Mutating an antibody against a DUF5615 family PIN-like protein

The target is a DUF5615 family PIN-like protein from Bacteroidota: MKILFDQNISFRLVNRVKDIFPLAHQVREVGIENFSDREIWLYAQKENYIIVTFDSDFYDFSVIWGQPPKIILIKSFNQTSDNIEGLLRKHLKTIHAFSEDEELACLEIIDRASKK

The starting binder is an antibody Fv: VH: DVQLQESGPSLVKPSQTLSLTCSVTGDSITSRDRSWIRKFPGNRLEYMGYVDKFGDPYYNPSLKSRISITRDTSKNQYYLDLNSVTTEDTATYYCANDPEDYWGQGTLVTVSA VL: DIVLTQSPATLSVTPGNSVSLSCRASQSVYNELHWYQQKSHESPRLLIKAASYRNSGIPSRFSGSGSGTDFTLSINSVETEDFGMYFCQQSLIAISTFGGGTKLEIK

Co-folded model of the target and the binder:
């Protein structure tokens, strides 16, 4: 599966997870770091990416317009790269099932240790 | 407890290669990105580069032709080699898990004829 | 390169007073901005991760705020052990950069 990480997710996190997401890119790597959320949405649709983001605007887009693209929304108060990497690895089986689902447009990953 | 400790020469002559070792205890060196950072006289910090947990190096462009970062997973050590040093390379050298809690104590390297 | 500019270069404070240290990035680093303390003869100590997340064991008088290009480290009621150098660091791109530092000294 092709993963596109939003602009607020660091290159180092994207590189650290290349063992589980070998086709992943950060928006800066594809030259769209200055795009609006709507423009990133359309790019991901055209290029067959799943968007990983903290931004609920992408969830709103998935409600209005459905898939493609699929959206993975991470909800956590702890947005450190270590914590986000851990969440992605913990839910890897669910993410793979989601990527193959023909109907679901959005997956929410909620961090239970959300107190800051 | 995770600990990082730098070792190597404290004095290097100009044009030689500066070689340092970071020994890691309490953690596998493949669990994290492993970086080298130096502090010049005058408190300026420079990120030199890192080897990622898969063994791929990334270097500061200002050092790219002179720097090599490698590791030996069997010894749980990683290494800095800086070629063709000048007196401007005089600094305290740190190994670290960037952006992590763990830094070595630092080792001062003086480049002097 | 992402350049981080810290101000002021030196900040003199009487213990018990509060201070704020500034870090400005030449382009957005989103939340990938970290704060370090370095006392004399010690290694850097990570205080704040991801702009506002206090590292384990860091006293609650330290707090971070900001996003994008403008970031602040706040120290409420400065204590004598707080004097030293403070650095910001961005880790958004592969090669991090550090700010020039702010020296916090006794007034």
């Amino acid at each position: 599966m092709k993963i596109l990480f939003d602009q607020n997710i660091s290159f180092r996190l994207v590189n650290r997870v290349k063992d589980i997401f070998p086709l992943a890119h950060q928006v800066r790597e594809v030259g769209i770091e200055n795009f609006s959320d709507r423009e990133i949405w359309l790019y991901a649709q055209k290029e067959n990416y799943i968007i990983v983001t903290f931004d609920s605007d992408f969830y709103d887009f998935s409600v209005i317009w459905g898939q493609p693209p699929k959206i993975i929304l991470i909800k956590s108060f702890n947005q450190t790269s270590d914590n986000i990497e851990g969440l992605l690895r913990k839910h890897l089986k669910t993410i793979h099932a989601f990527s193959e689902d023909e109907e679901l447009a959005c997956l929410e990953i909620i961090d239970r240790a959300s107190k800051k | 407890d995770v600990q990082l400790q730098e070792s190597g020469p404290s004095l290097v002559k100009p044009s030689q290669t500066l070689s340092l070792t970071c020994s890691v205890t309490g953690d596998s060196i493949t669990s994290r990105d492993r970086s080298w950072i130096r502090k010049f006289p005058g408190n300026r910090l420079e990120y030199m580069g890192y080897v990622d947990k898969f063994g791929d190096p990334y270097y500061n462009p200002s050092l790219k032709s002179r720097i090599s970062i490698t590791r030996d997973t069997s010894k749980n050590q990683y290494y800095l080699d800086l070629n063709s040093v000048t007196t401007e390379d005089t600094a305290t050298y740190y190994c670290a898990n960037d952006p992590e809690d763990y830094w070595g104590q630092g080792t001062l390297v003086t480049v002097s004829a | 390169d992402i350049v981080l500019t810290q101000s002021p270069a030196t900040l003199s404070v009487t213990p018990g007073n509060s201070v704020s240290l500034s870090c400005r990035a030449s382009q957005s680093v989103y939340n990938e901005l970290h704060w370090y303390q370095q006392k004399s003869h010690e290694s850097p100590r990570l205080l704040i991760k991801a702009a506002s997340y206090r590292n384990s064991g860091i006293p609650s008088r330290f707090s971070g705020s900001g996003s994008g290009t403008d970031f602040t480290l706040s120290i409420n009621s400065v204590e004598t052990e707080d004097f030293g150098m403070y650095f910001c660091q961005q880790s958004l791109i592969a090669i991090s950069t550090f700010g020039g530092g702010t020296k916090l000294e006794i007034k």

Heavy and light chain residues carry the prefixes H: and L:, and target residues have none. Numbering runs sequentially along each chain rather than following an antibody scheme. All structures and binding outcomes here are computed predictions, not measurements.

The site has a basic helical stretch carrying F11, R12, N15, R16 and K18, which mostly faces the heavy chain. Beside it, the polar loops Q7 to S10 and F77 to T80 face the light chain. Each mutant is compared with the parent sequence, meaning the best design so far.

1. Does binding rise after N to E at position L:31? Prediction: No, it falls sharply. In CDR-L1, L:N31 only grazes Q79, yet the mutant has no reliable modelled pose. Glutamate adds length and a negative charge, but so faint an original contact does not explain the drop.

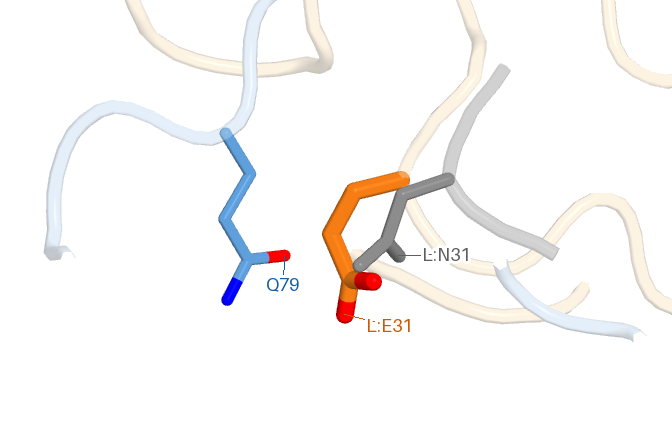
N to E at L:31 beside Q79, with the old side chain gray, the new one orange and the target blue. Each close-up shows one of several predicted models, with close polar atoms joined by dashes; the text goes by what most predictions agree on, which may be fewer bonds.

2. Is A to D at position L:94 an improvement on the parent sequence? Prediction: No, it is a big step backward. L:A94 in CDR-L3 rests against F11 and makes a backbone hydrogen bond to R12. The mutant cannot be placed confidently, perhaps because a carboxylate is costly to bury against an aromatic ring.

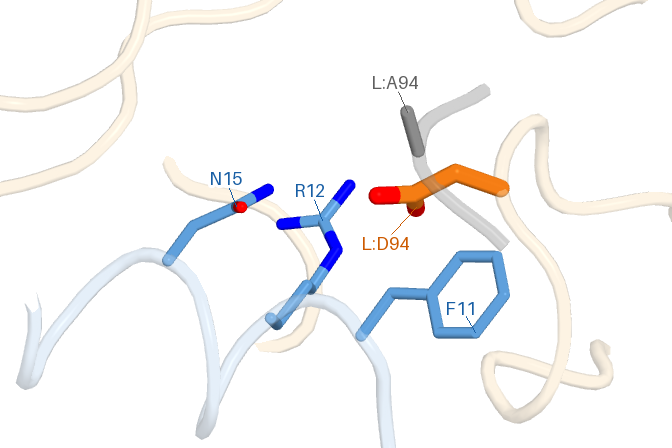
A to D at L:94, with target F11, R12 and N15.

3. Where does the mutant with D to E at H:33, Y to L at H:58 and Y to I at L:30 rank? Prediction: Far below the parent sequence. The mutations lengthen the acid paired with R16 and remove two tyrosines, one meeting F11 and N15, the other Q7 and N8. No dependable pose emerges, and the three effects cannot be separated.

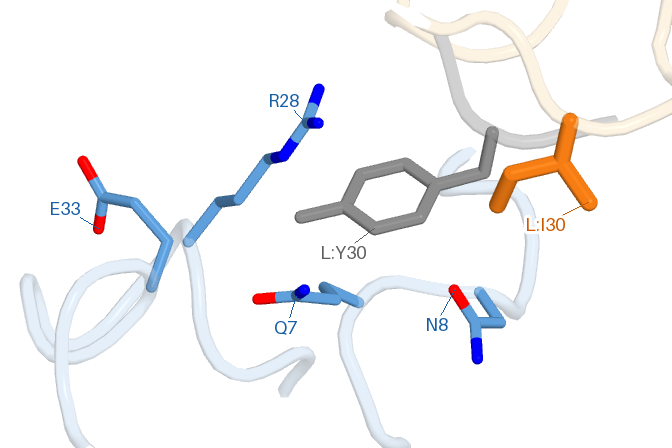
Y to I at L:30, with target Q7, N8, R28 and E33.

4. Is the target bound less tightly after R to W at H:32, P to V at H:99 and Y to K at L:53? Prediction: Yes, much less tightly. In the parent, H:R32 pairs with D82, H:P99 has no stable contact, and L:Y53 lies against N78, T80 and K116. The mutant's pose is uncertain. Losing the salt bridge or putting lysine near K116 could each contribute.

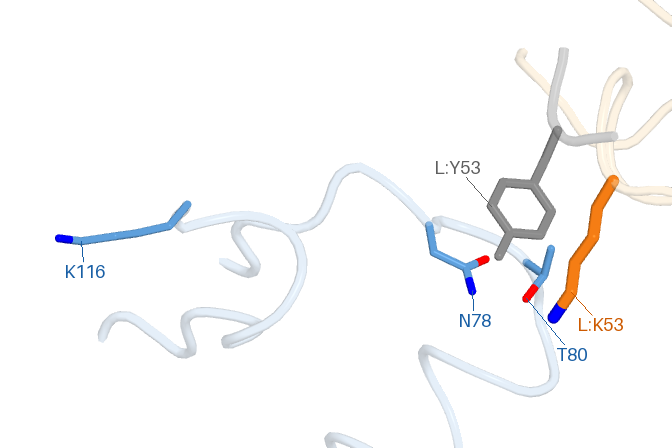
Y to K at L:53, with target N78, T80 and K116.

5. What do D to Y at H:33, Y to F at L:30 and S to G at L:52 do to complex formation? Prediction: It is strongly disfavoured. The mutations remove the acid facing R16, a hydroxyl near Q7 and N8, and a serine that brushes K116. Without a trustworthy pose, no single cause stands out.

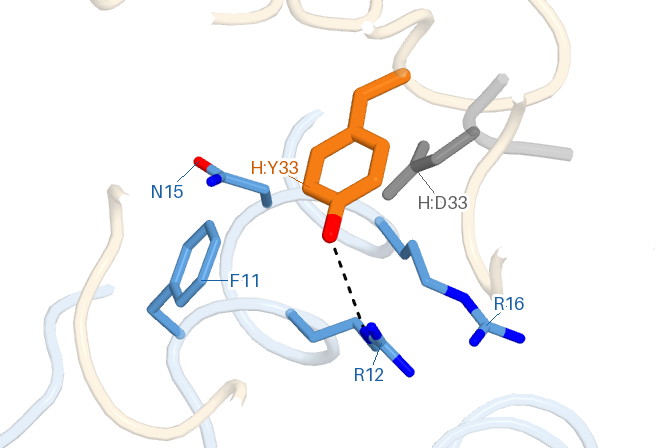
D to Y at H:33, with target F11, R12, N15 and R16.

6. How do R to N at H:32, D to H at H:52 and Y to D at L:30 change affinity? Prediction: They probably lower it greatly. H:D52 in CDR-H2 normally hydrogen bonds to N15 and pairs with K18, while H:R32 pairs with D82. Giving up these charges may hurt, as may replacing the ring at L:30, but the model settles on no clear pose.

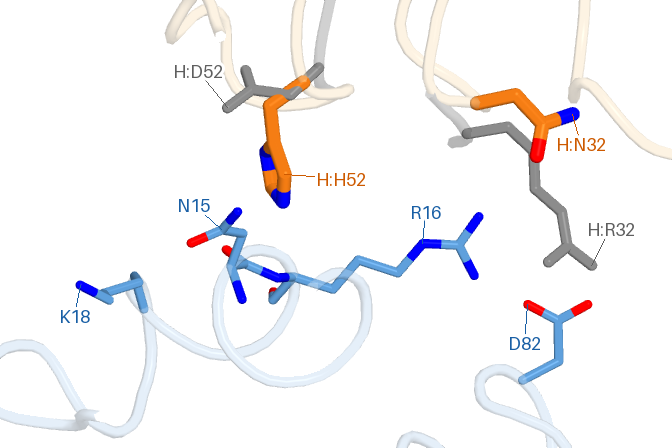
D to H at H:52 and R to N at H:32, with target N15, R16, K18 and D82.

7. Does binding rise after Y to G at L:30, E to N at L:32 and Y to N at L:53? Prediction: Yes, it rises sharply. L:G30 gives up the tyrosine's packing on Q7 and N8 and barely reaches N8. L:N32 keeps the contact with S10 and adds a hydrogen bond to the N8 backbone, while L:N53 retains only packing on N78.

Elsewhere, the L:S91 backbone gains a hydrogen bond to S10, and H:Y58 packs against N15. Smaller, neutral residues may let the polar loops seat better, though the credit belongs to the set. This mutant becomes the parent sequence.

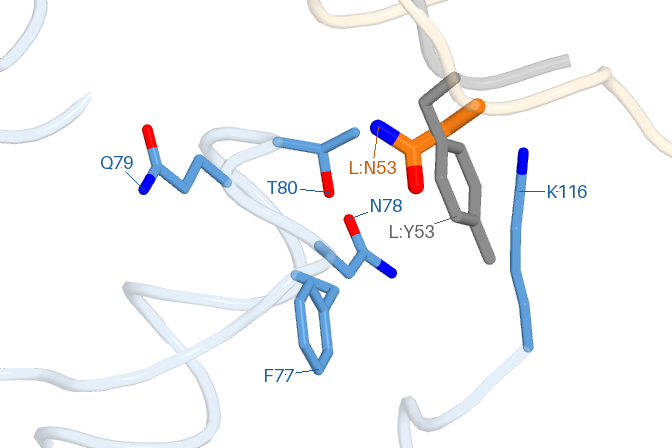
Y to N at L:53, with target F77, N78, Q79, T80 and K116.

8. Is the mutant with Y to Q at H:50, F to D at H:54 and A to L at L:50 an improvement? Prediction: No, it is a long way behind. H:Y50 skims F11, R12 and N15, H:F54 covers R16, K18 and D19, and L:A50 sits against T80. No convincing pose remains. An acid near D19 or crowding at T80 could be responsible.

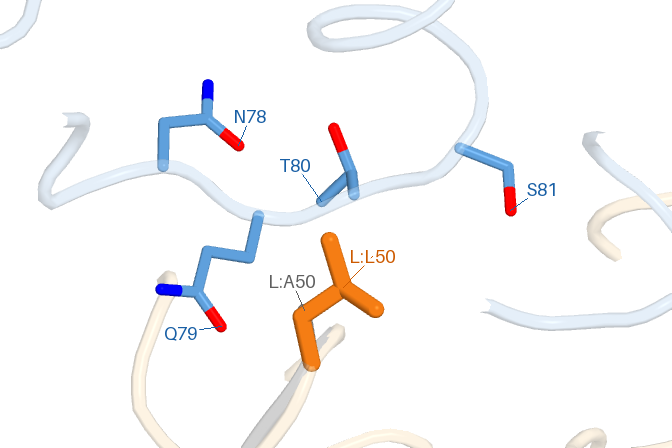
A to L at L:50, laid onto the earlier design's pose, with target N78, Q79, T80 and S81.

9. How does I to L at position L:93 rank? Prediction: Above the parent sequence. This CDR-L3 side chain switches from packing on R28 to packing on F11, plausibly a better partner for a hydrocarbon. The heavy chain adjusts too: H:Y50 takes over hydrogen bonding to N15 from H:D52 and H:Y58, and H:Y58 leaves F11 and bonds to K18. The leucine joins the parent sequence.

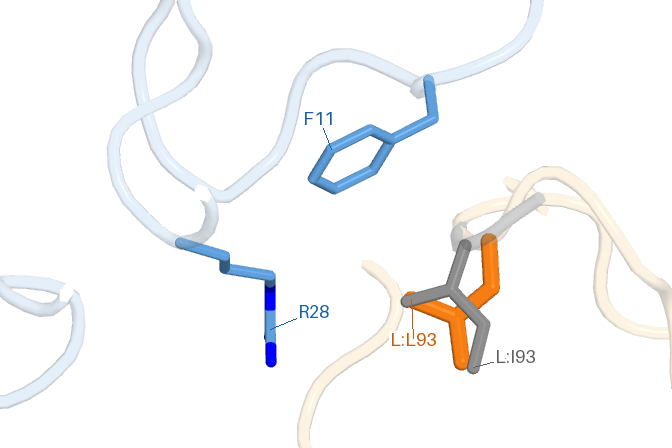
I to L at L:93, with target F11 and R28.

10. Is the target bound less tightly after Y to Q at H:50 and L to T at L:92? Prediction: Yes, far less tightly. H:Q50 loses the hydrogen bond to N15 and hardly reaches R12. L:T92 keeps its backbone bond with F11 but stops packing on N8, and L:L93 leaves F11. Both replacements may underfill the interface, but neither is tested alone.

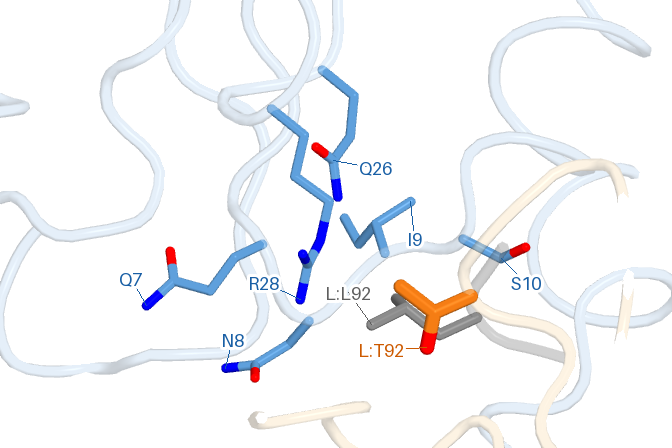
L to T at L:92, with target Q7, N8, I9, S10, Q26 and R28.

11. What does P to K at position H:99 do to complex formation? Prediction: It is strongly disfavoured. Lysine keeps the proline's packing on D82 and adds a salt bridge to it. However, H:D98 loses its salt bridge with R12 and now sits near the like charge of D82, and H:D33 parts from R16. Proline probably holds CDR-H3 in a shape worth more than the new ion pair.

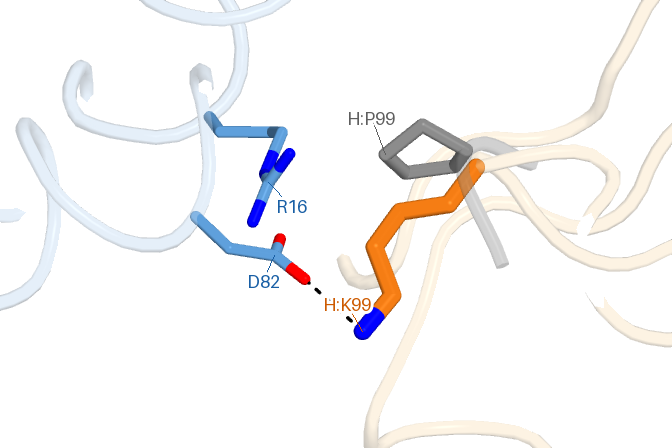
P to K at H:99, with target R16 and D82.

12. How do G to Y at L:30 and N to E at L:32 change affinity? Prediction: They probably lower it substantially. These reversions restore packing on Q7, N8 and S10, but the hydrogen bond to the N8 backbone disappears, as do the contacts of L:S28 with R28 and L:N53 with N78. This suggests that the glycine and asparagine matter, although either could carry most of the effect.

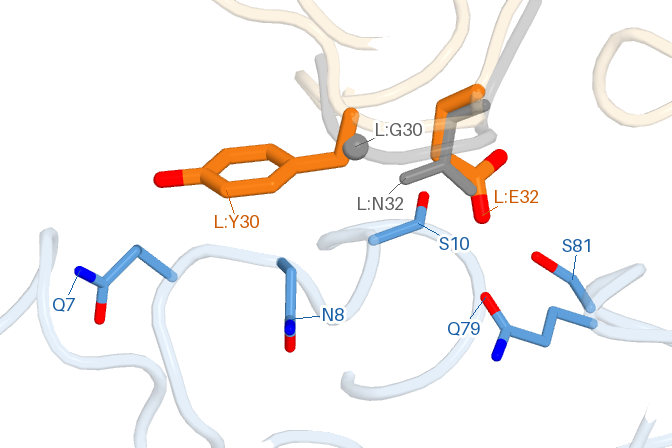
N to E at L:32 and G to Y at L:30, with target Q7, N8, S10, Q79 and S81.

13. Does binding rise after A to Y at position L:50? Prediction: No, it falls. Tyrosine still packs on T80 and adds a hydrogen bond to the S81 backbone. Its CDR-L2 surroundings suffer, however, with L:K49 leaving T80 and L:N53 leaving N78. The ring seems too bulky for this close approach.

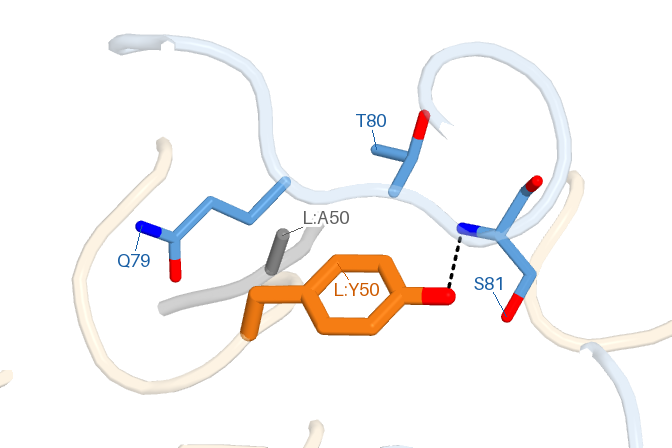
A to Y at L:50, with target Q79, T80 and S81.

14. Is L to Y at position L:92 an improvement? Prediction: No, it is a step backward. Tyrosine keeps the backbone bond with F11, trades packing on N8 for Q7, S10, F11 and R28, and hydrogen bonds to Q26 and the Q7 backbone. Meanwhile, the bonds from H:Y50 to N15 and L:S28 to R28 vanish. The larger side chain may gain its contacts by displacing other parts of the interface.

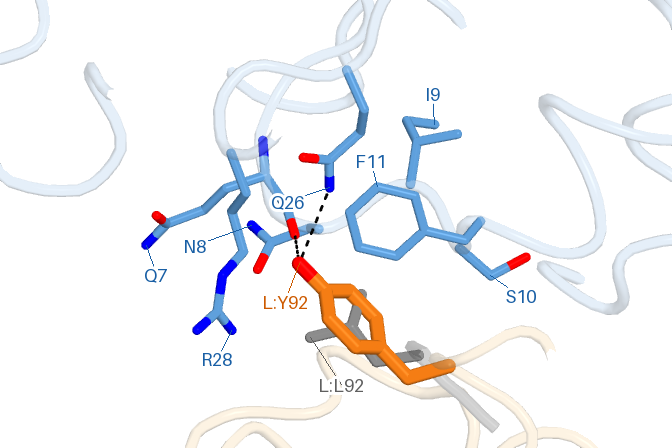
L to Y at L:92, with target Q7, N8, I9, S10, F11, Q26 and R28.

15. Where does S to A at position L:91 rank? Prediction: About level with the parent sequence. The hydrogen bond to S10 comes from the backbone, so alanine makes it too. The hydroxyl appears dispensable, and the parent keeps its serine.

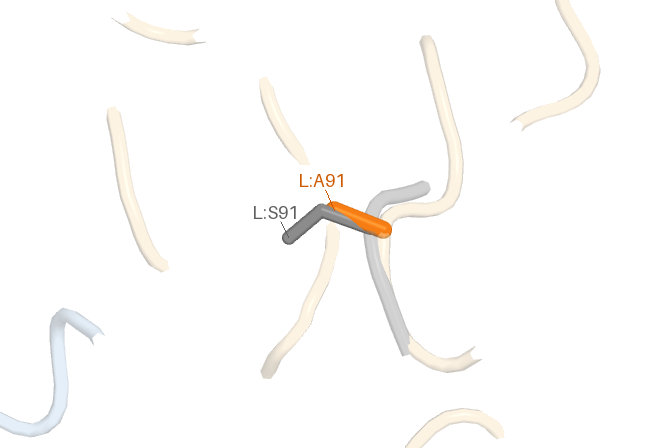
S to A at L:91, with no target residue close enough to be drawn.

16. Is the target bound less tightly after D to G at H:33 and N to E at L:31? Prediction: No, more tightly. H:G33 gives up the salt bridge with R16, and L:E31 packs on Q79 where asparagine made a hydrogen bond. H:Y47 gains packing on R12, while H:D98 loses a backbone bond to R16. These contacts do not readily explain the gain.

The same glutamate fares badly in mutant 1, so its effect may depend on the reshaped light chain or on H:G33. Both mutations are carried forward.

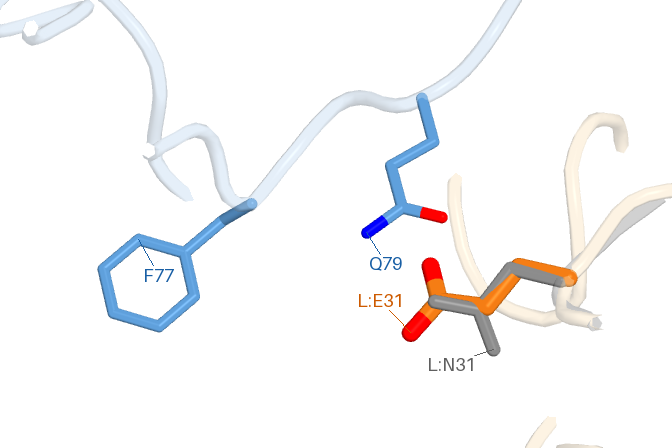
N to E at L:31, with target F77 and Q79.

Mutant 16 is the best design overall: VH: DVQLQESGPSLVKPSQTLSLTCSVTGDSITSRGRSWIRKFPGNRLEYMGYVDKFGDPYYNPSLKSRISITRDTSKNQYYLDLNSVTTEDTATYYCANDPEDYWGQGTLVTVSA VL: DIVLTQSPATLSVTPGNSVSLSCRASQSVGENLHWYQQKSHESPRLLIKAASNRNSGIPSRFSGSGSGTDFTLSINSVETEDFGMYFCQQSLLAISTFGGGTKLEIK

It carries H:G33, L:G30, L:E31, L:N32, L:N53 and L:L93. Its modelled interface is confident, and it is predicted to bind far better than the starting antibody.

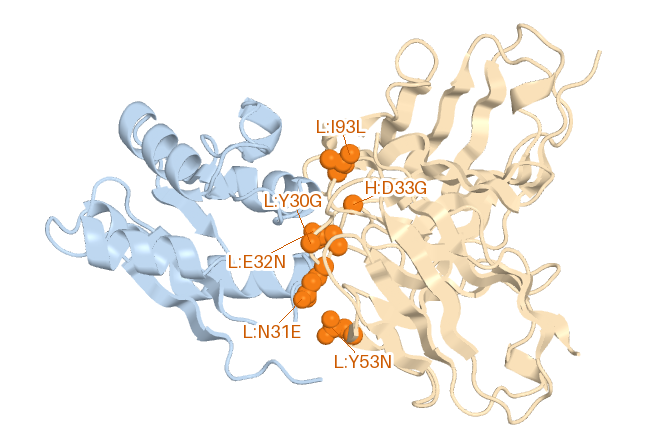
The final complex, with the target pale blue, the binder pale orange and side chains that differ from the start as orange spheres.

So what does this target want? Along the basic helix, the predictions favour acids and aromatics. H:D98 and H:E100 pair with R12, which also meets H:Y47, while H:D52 and H:D56 pair with K18. H:Y50 and H:Y58 meet N15, H:F54 covers R16 through D19, and H:K53 pairs with E85. Most of these roles are read from the model rather than isolated by mutation, and an acid at H:33 is not required.

Around F11, the predictions favour leucines at L:92 and L:93 and alanine at L:94, with CDR-L3 backbone bonds to S10, F11 and R12. Against the polar loops, they favour compact residues: L:G30 with L:N32 near N8, and L:A50 and L:N53 near T80 and N78. Glutamate at L:31 is favoured only in the later combination.

They disfavour aspartate at L:94, lysine in place of H:P99, and tyrosine at L:50 or L:92. In those last three cases, new contacts come at the expense of neighbouring ones, and predicted binding is weaker.